The target is a peptidase inhibitor family I36 protein from Pseudonocardiaceae.

Target sequence: MLGLTIGALMLVAPMTAQADVPRVGIGVLGGCAPDEWYACGKLGNSSAIRVKYTLDWGNKEGAAGWVYPGQMRGGHGVDVDGFYVGSCGLYTDYGYLPANSGWHKIFDYTYIDVYGSWC

Starting nanobody, numbered sequentially along its chain: QVQLQESGGGLVQAGGSLRLSCAASGRTDGIFGTGWFRQAPGKEREFVAAITWRFGVTKYVDSVKGRFTISRDNSKNTVYLEMNSLKPEDTAVYYCGASDSRDGYADSEGYYDYWGQGTQVTVSS

Co-folded model of the target and the binder:
Amino acid sequence: MLGLTIGALMLVAPMTAQADVPRVGIGVLGGCAPDEWYACGKLGNSSAIRVKYTLDWGNKEGAAGWVYPGQMRGGHGVDVDGFYVGSCGLYTDYGYLPANSGWHKIFDYTYIDVYGSWC
Amino acid sequence: QVQLQESGGGLVQAGGSLRLSCAASGRTDGIFGTGWFRQAPGKEREFVAAITWRFGVTKYVDSVKGRFTISRDNSKNTVYLEMNSLKPEDTAVYYCGASDSRDGYADSEGYYDYWGQGTQVTVSS
């Protein structure tokens, strides 16, 4: 890869490190700020199939996009609000989510990885 | 590598019951699921049932729903197929397969990387 960019995020950037104190308050209830990544909902995809996500729980299909295998979305002002489980069940950090179970919410400060599919 | 051993086959009258076992040994820590398939003389191998190891999610072919139950004993790395209300049409060699893939179609033979040698089930009328 690619990216490597990793997960961090690994680099080390001059950016705020993962261990930094989260600032309380302002972004906790309303979403993530452009200079925040840990306060945002985030979705990673370690499976072999693309996963549909939404950035707007109130308009799921209008704010939908796809996270392809090996990619992630969320952080730095992008707040992933949920992901969709269609015809294949998914192995995720929430556990196994059954096929055709529809949209599942991702809350602030949460990273969900989808690590497999069972069709 | 993973080795699979089926057992529990035999001859039974229609309406009877059998319990098949699929015992896995070897490097089983990477196995995501086990499936049962069967092959009658002159026919293609067909999917019967599958179960995932961690979460116990099951899938059945329609012709066995309500009669067969697949289950897993986590402590023994063994998957069972409980077959009730058996019919002559259930006569076949039953094979178990196991997959070390976290992605795939549970009812597809190609999903399974390891296979047992099969156990015969014969249902007499």

All structures and binding effects described here come from computation, not from measurement.

## Arg102 to Phe

Bearing the Arg102 to Phe substitution in CDR3, the binder is predicted to bind far less strongly than the starting nanobody. Arg102 hydrogen bonds to the backbone of target Tyr115 and pairs its own backbone with that of target Ser117. The mutant cannot be placed reliably on the target, but a phenyl ring offers no hydrogen bond donor, which may explain the loss. The starting nanobody remains the working design.

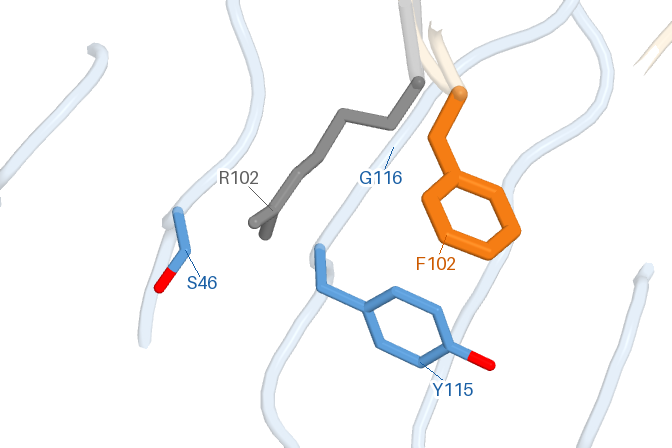
Arg102 to Phe, with the old side chain in gray, the new one in orange, and target Ser46, Tyr115 and Gly116 in blue. In every panel, a dashed line is a polar contact in that particular model; only those that persist from model to model count as bonds in the text.

## Arg54 to Asn and Tyr111 to Phe

Together, the substitutions Arg54 to Asn in CDR2 and Tyr111 to Phe in CDR3 reduce predicted affinity. Arg54 only grazes target Tyr115, as Tyr111 does target Trp118, and the mutant has no dependable bound structure. Such faint contacts do not explain the decline, and neither substitution is kept.

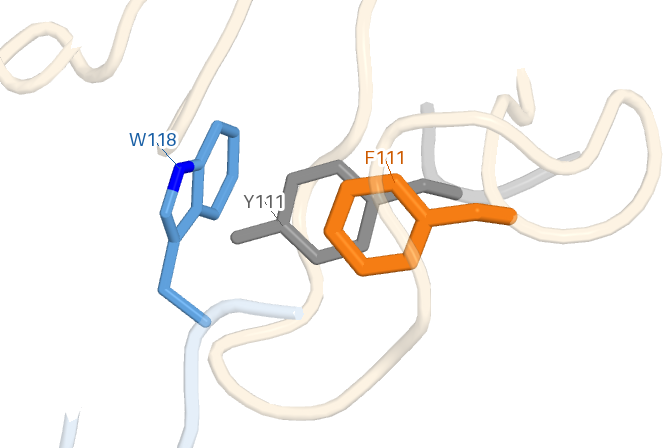
Tyr111 to Phe beside target Trp118.

## Phe55 to Leu and Tyr105 to Gln

Modelled binding by the mutant with Phe55 to Leu and Tyr105 to Gln trails that of the working design. Phe55 in CDR2 rests against target Tyr91 and Tyr96, while Tyr105 in CDR3 lies against target Cys119. Leucine may fit the target tyrosines less well than an aromatic ring does, but the new contacts are uncertain and either substitution could be responsible.

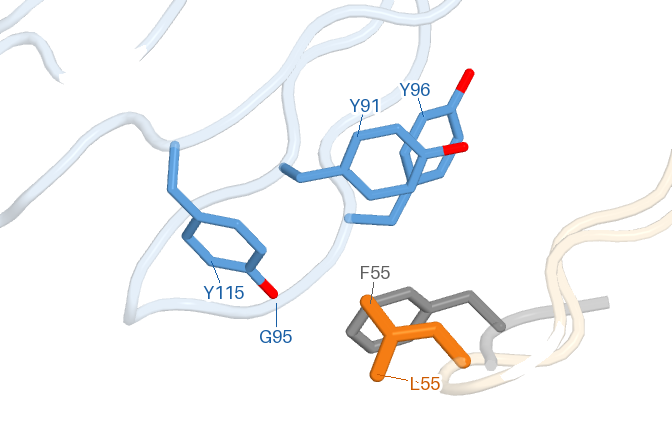
Phe55 to Leu among target Tyr91, Gly95, Tyr96 and Tyr115.

## Asp103 to Asn

The model says Asp103 to Asn weakens the interface. This CDR3 aspartate sits against target Ser47, Ala48 and Gly116, and hydrogen bonds to the Ala48 and Ser117 backbones and the Ser117 side chain. Asparagine is similar in size but removes the charge and turns an acceptor oxygen into a donor group. No clear binding mode emerges, so disruption of this polar network is an inference.

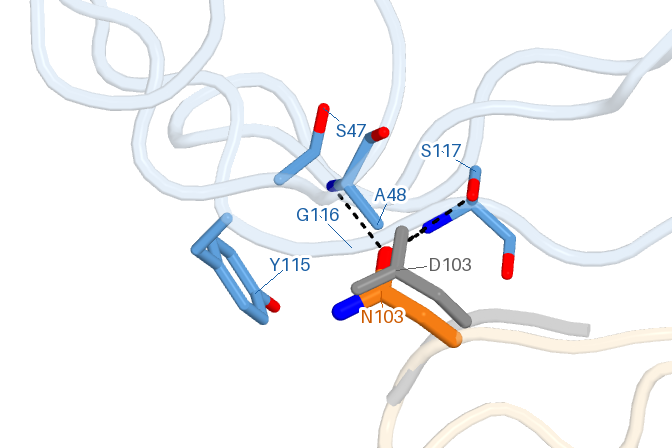
Asp103 to Asn with target Ser47, Ala48, Gly116 and Ser117.

## Gly104 to Gln

If the binder is given Gly104 to Gln, it will likely bind much worse. Gly104 in CDR3 makes backbone hydrogen bonds with target Ser117, in a strand, and with the terminal Cys119. The mutant's contacts are unresolved. One possibility is that a polar amide is poorly suited to lie beside the ring of target Trp118.

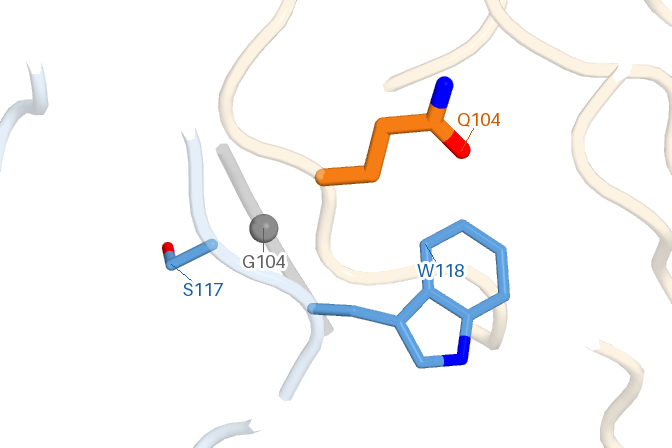
Gly104 to Gln next to target Ser117 and Trp118.

## Gly104 to Pro and Ala106 to Gly

With Gly104 to Pro and Ala106 to Gly, computed binding goes down sharply. In the working design, both CDR3 residues pair with the target backbone, and Ala106 also touches target Trp118. Proline lacks a backbone NH to donate, and glycine gives up alanine's methyl group. Either could matter, but the substitutions come together and yield no trustworthy complex.

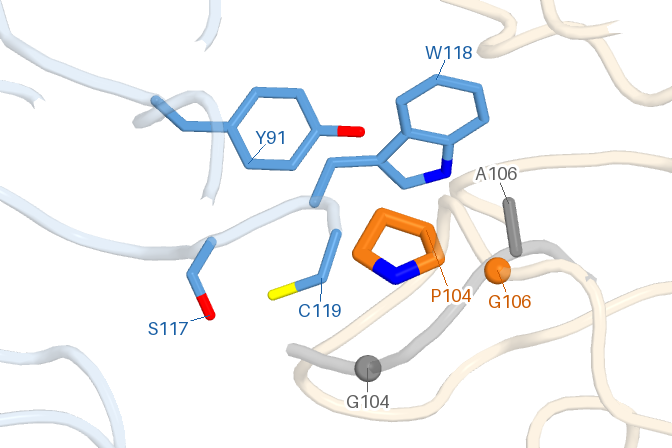
Gly104 to Pro and Ala106 to Gly, laid onto the working design's pose, with target Tyr91, Ser117, Trp118 and Cys119.

## Arg102 to Ile and Tyr105 to Phe

Bearing Arg102 to Ile and Tyr105 to Phe, the binder is expected to bind less strongly. Isoleucine replaces the arginine that bonds to the backbone of target Tyr115, while phenylalanine removes a hydroxyl from the residue against target Cys119. The mutant's placement is uncertain. The result fits a preference for a polar donor at binder position 102, though it does not isolate that effect.

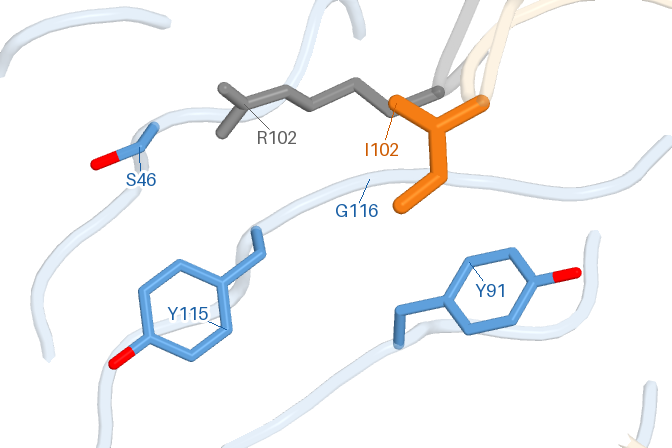
Arg102 to Ile with target Ser46, Tyr91, Tyr115 and Gly116.

## Tyr111 to Trp

The Tyr111 to Trp substitution greatly reduces predicted affinity. Tyr111 makes only a glancing contact with target Trp118, and the model finds no convincing arrangement for the mutant. A larger ring might disturb the shape of CDR3, but the contacts alone do not account for so large a loss.

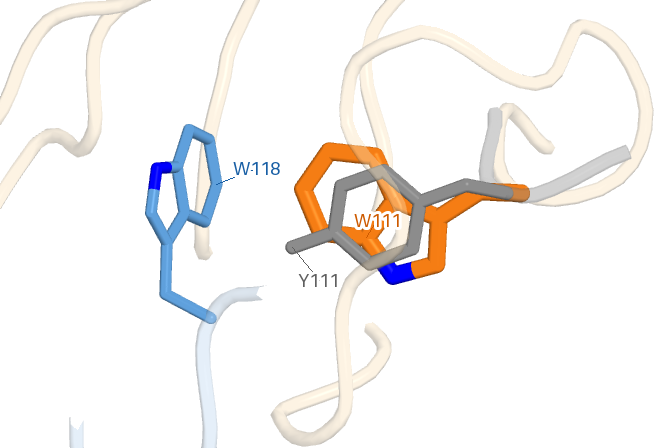
Tyr111 to Trp near target Trp118.

## Phe32 to Leu

Computed binding by the Phe32 to Leu mutant falls far behind that of the working design. Phe32 in CDR1 leans on target Tyr91. Leucine is still hydrophobic, but is smaller and has no flat face. Although its contacts cannot be assigned, the loss suggests that this position needs the ring's size or shape.

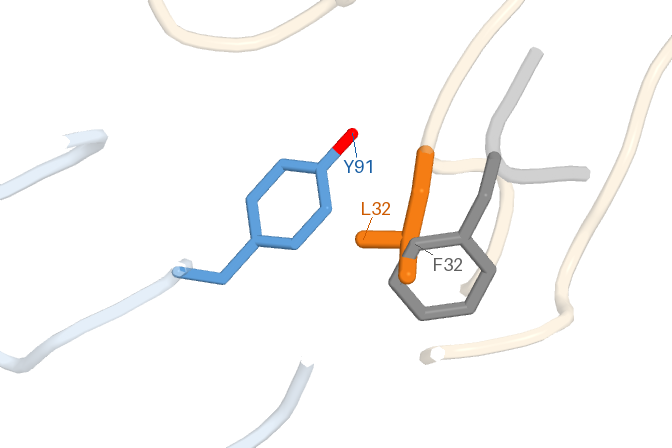
Phe32 to Leu beside target Tyr91.

## Thr52 to Phe

According to the model, Thr52 to Phe weakens the interface. The small Thr52 side chain in CDR2 fits against target Trp118. The mutant gives no reliable complex to inspect, but phenylalanine may be too bulky for the space beside that tryptophan.

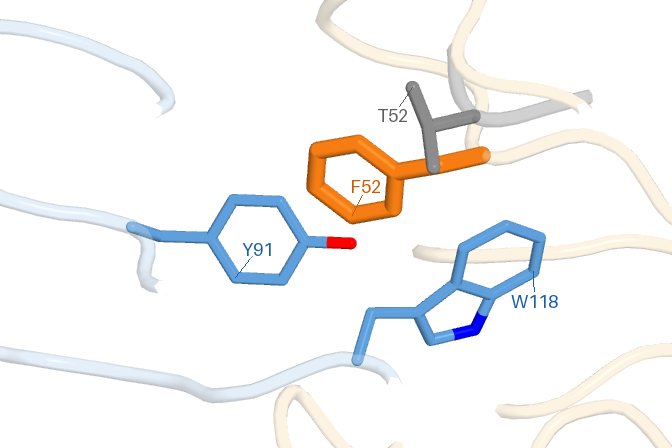
Thr52 to Phe with target Tyr91 and Trp118.

## Asp103 to Thr

Given Asp103 to Thr, the binder will likely bind far worse. Threonine is neutral and branches close to the backbone, so it probably cannot reproduce the aspartate's hydrogen bonds to target Ala48 and Ser117, though its own contacts remain unknown. Since asparagine also loses ground, the carboxylate itself appears to matter.

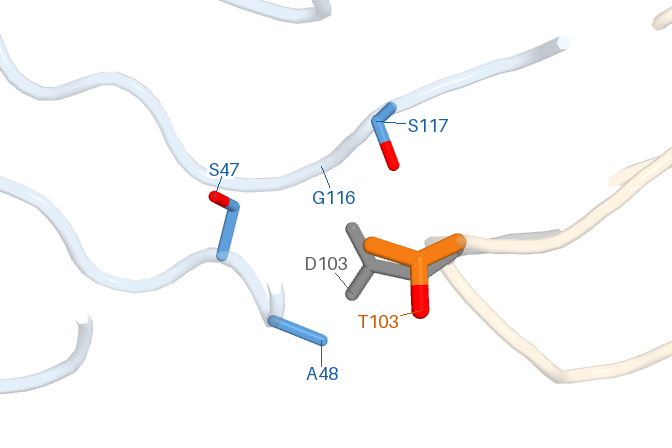
Asp103 to Thr, laid onto the working design's pose, with target Ser47, Ala48, Gly116 and Ser117.

## Tyr105 to Val

With Tyr105 to Val, predicted binding goes up. Where tyrosine lies against target Cys119, valine hardly reaches it, and the gains appear elsewhere. Binder Ala50 and Tyr111 now pack against target Trp118, and binder Thr52 hydrogen bonds to target Tyr91. Meanwhile, binder Lys59 loses contact with target Trp118, as does binder Asp103 with target Gly116.

A smaller side chain may let the neighboring loops settle differently, which is a reason to look beyond the substituted residue. This mutant becomes the working design.

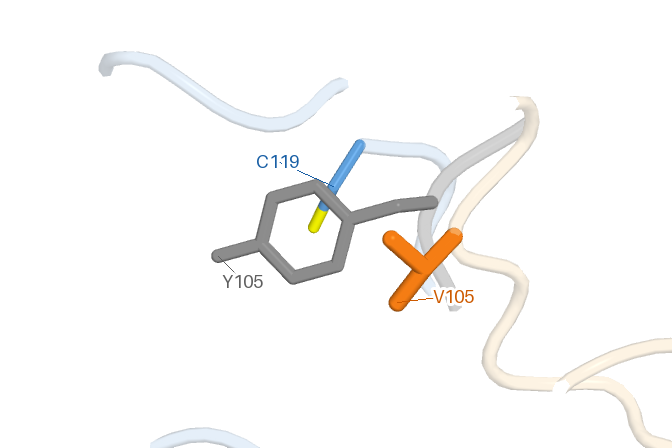
Tyr105 to Val near target Cys119.

## Ala106 to Pro

Bearing Ala106 to Pro, the binder is predicted to bind far less strongly than the new working design. Ala106 touches target Trp118 and makes a backbone hydrogen bond with target Cys119. The mutant cannot be positioned with confidence, but proline has no backbone NH and plausibly loses that bond with nothing in this sequence to compensate. The working design is unchanged.

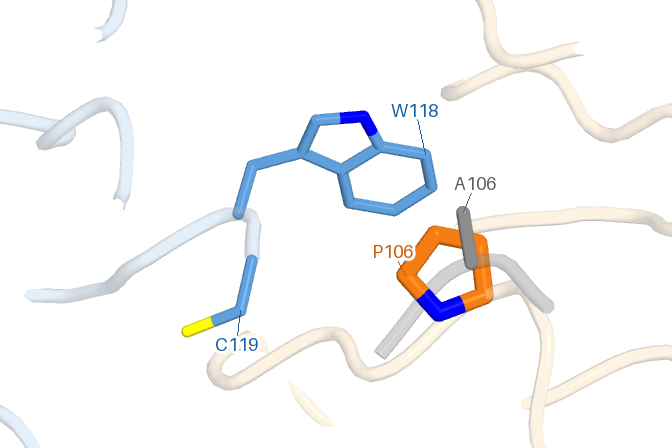
Ala106 to Pro with target Trp118 and Cys119.

## Thr52 to Asp and Ala106 to Pro

Together, the substitutions Thr52 to Asp and Ala106 to Pro enhance predicted affinity. Like threonine, Asp52 hydrogen bonds to target Tyr91 and contacts both it and target Trp118. Pro106 packs against target Trp118 and Cys119 without alanine's backbone hydrogen bond, while binder Lys59 gains a bond to the Cys119 backbone. Binder Asp103 loses its bond to the target Ser117 backbone, and binder Tyr111 its packing against target Trp118.

Proline alone is strongly unfavorable, so Asp52 makes the difference in its presence, perhaps by helping Lys59 replace the missing bond. Asp52 is not tested alone, and its own contacts do not explain the reversal. Both substitutions enter the working design.

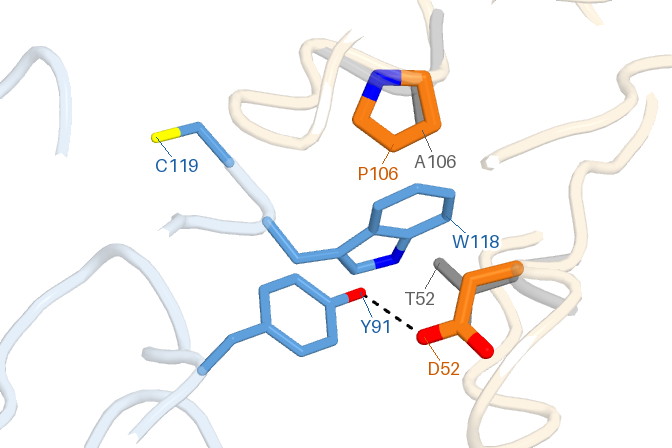
Thr52 to Asp and Ala106 to Pro with target Tyr91, Trp118 and Cys119.

## Asp52 to Phe

Modelled binding by the Asp52 to Phe mutant trails that of the working design by a wide margin. Its bound arrangement is unclear, but phenylalanine cannot supply a side-chain hydrogen bond to target Tyr91 and may crowd target Trp118. The ring is disfavored whether it replaces threonine or aspartate, suggesting that this position suits a small polar residue. Asp52 stays.

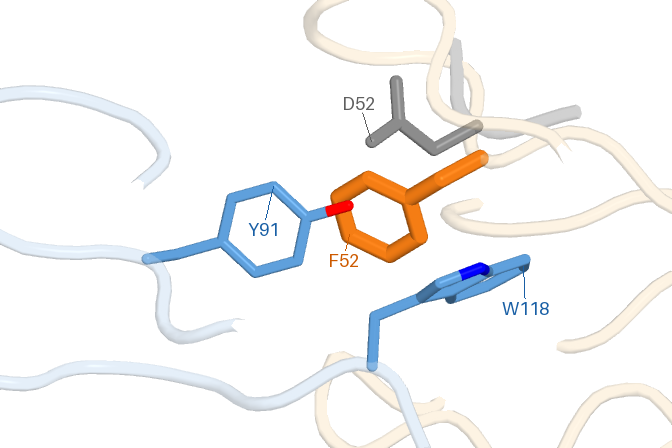
Asp52 to Phe with target Tyr91 and Trp118.

## Gly104 to Met

The model says Gly104 to Met strengthens the interface. Met104 retains the backbone hydrogen bonds to target Ser117 and Cys119 and adds packing against target Trp118. Binder Asp103 also regains its bond to the target Ser117 backbone. In exchange, binder Asp52 no longer packs against target Trp118, and binder Lys59 and Pro106 lose their respective hydrogen bond and packing with target Cys119.

A flexible, nonpolar side chain plausibly suits the tryptophan better than glutamine's amide does, although glutamine is tested only in the starting sequence. Met104 is kept.

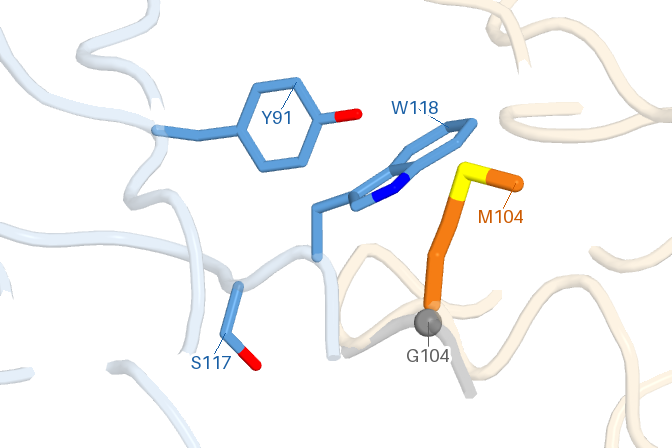
Gly104 to Met with target Tyr91, Ser117 and Trp118.

## What the target wants from a binder

The best design combines Thr52 to Asp, Gly104 to Met, Tyr105 to Val and Ala106 to Pro. It is predicted to bind far better than the starting nanobody, with moderate confidence in the modelled interface.

Final sequence: QVQLQESGGGLVQAGGSLRLSCAASGRTDGIFGTGWFRQAPGKEREFVAAIDWRFGVTKYVDSVKGRFTISRDNSKNTVYLEMNSLKPEDTAVYYCGASDSRDMVPDSEGYYDYWGQGTQVTVSS

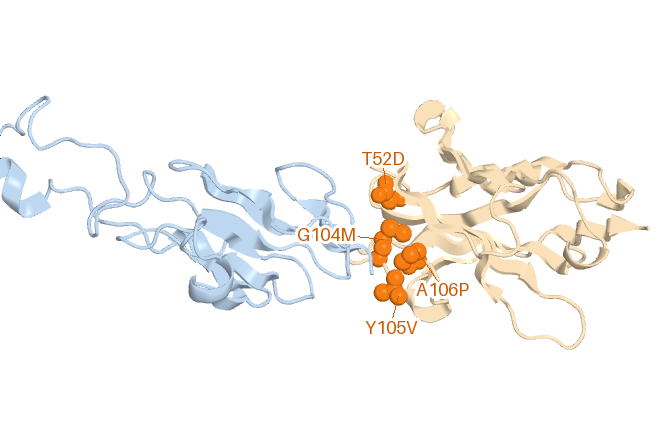
The whole final complex, with the target in pale blue, the binder in pale orange and the side chains that differ from the start as orange spheres.

The predictions favor a CDR3 whose backbone pairs with target Ser117 and Cys119 through binder positions 102 and 104. Within that loop, they favor arginine at 102 against target Tyr115, and aspartate at 103 to bond with target Ala48 and Ser117. Valine is preferred to tyrosine at 105. Target Trp118 takes nonpolar packing from binder Val57, Met104 and Pro106, with the proline favored only alongside Asp52.

In the other loops, the favored binder keeps aromatic Phe32 against target Tyr91, and Phe55 against target Tyr91, Gly95 and Tyr96. A small polar residue at binder position 52 hydrogen bonds to target Tyr91, and binder Arg54 to target Tyr115.

On the binder, the predictions argue against leucine at 32, phenylalanine at 52 or 102, neutral replacements for Asp103, glutamine at 104 and tryptophan at 111. Each preference is computed in a particular sequence and, as Pro106 shows, can change when another position does.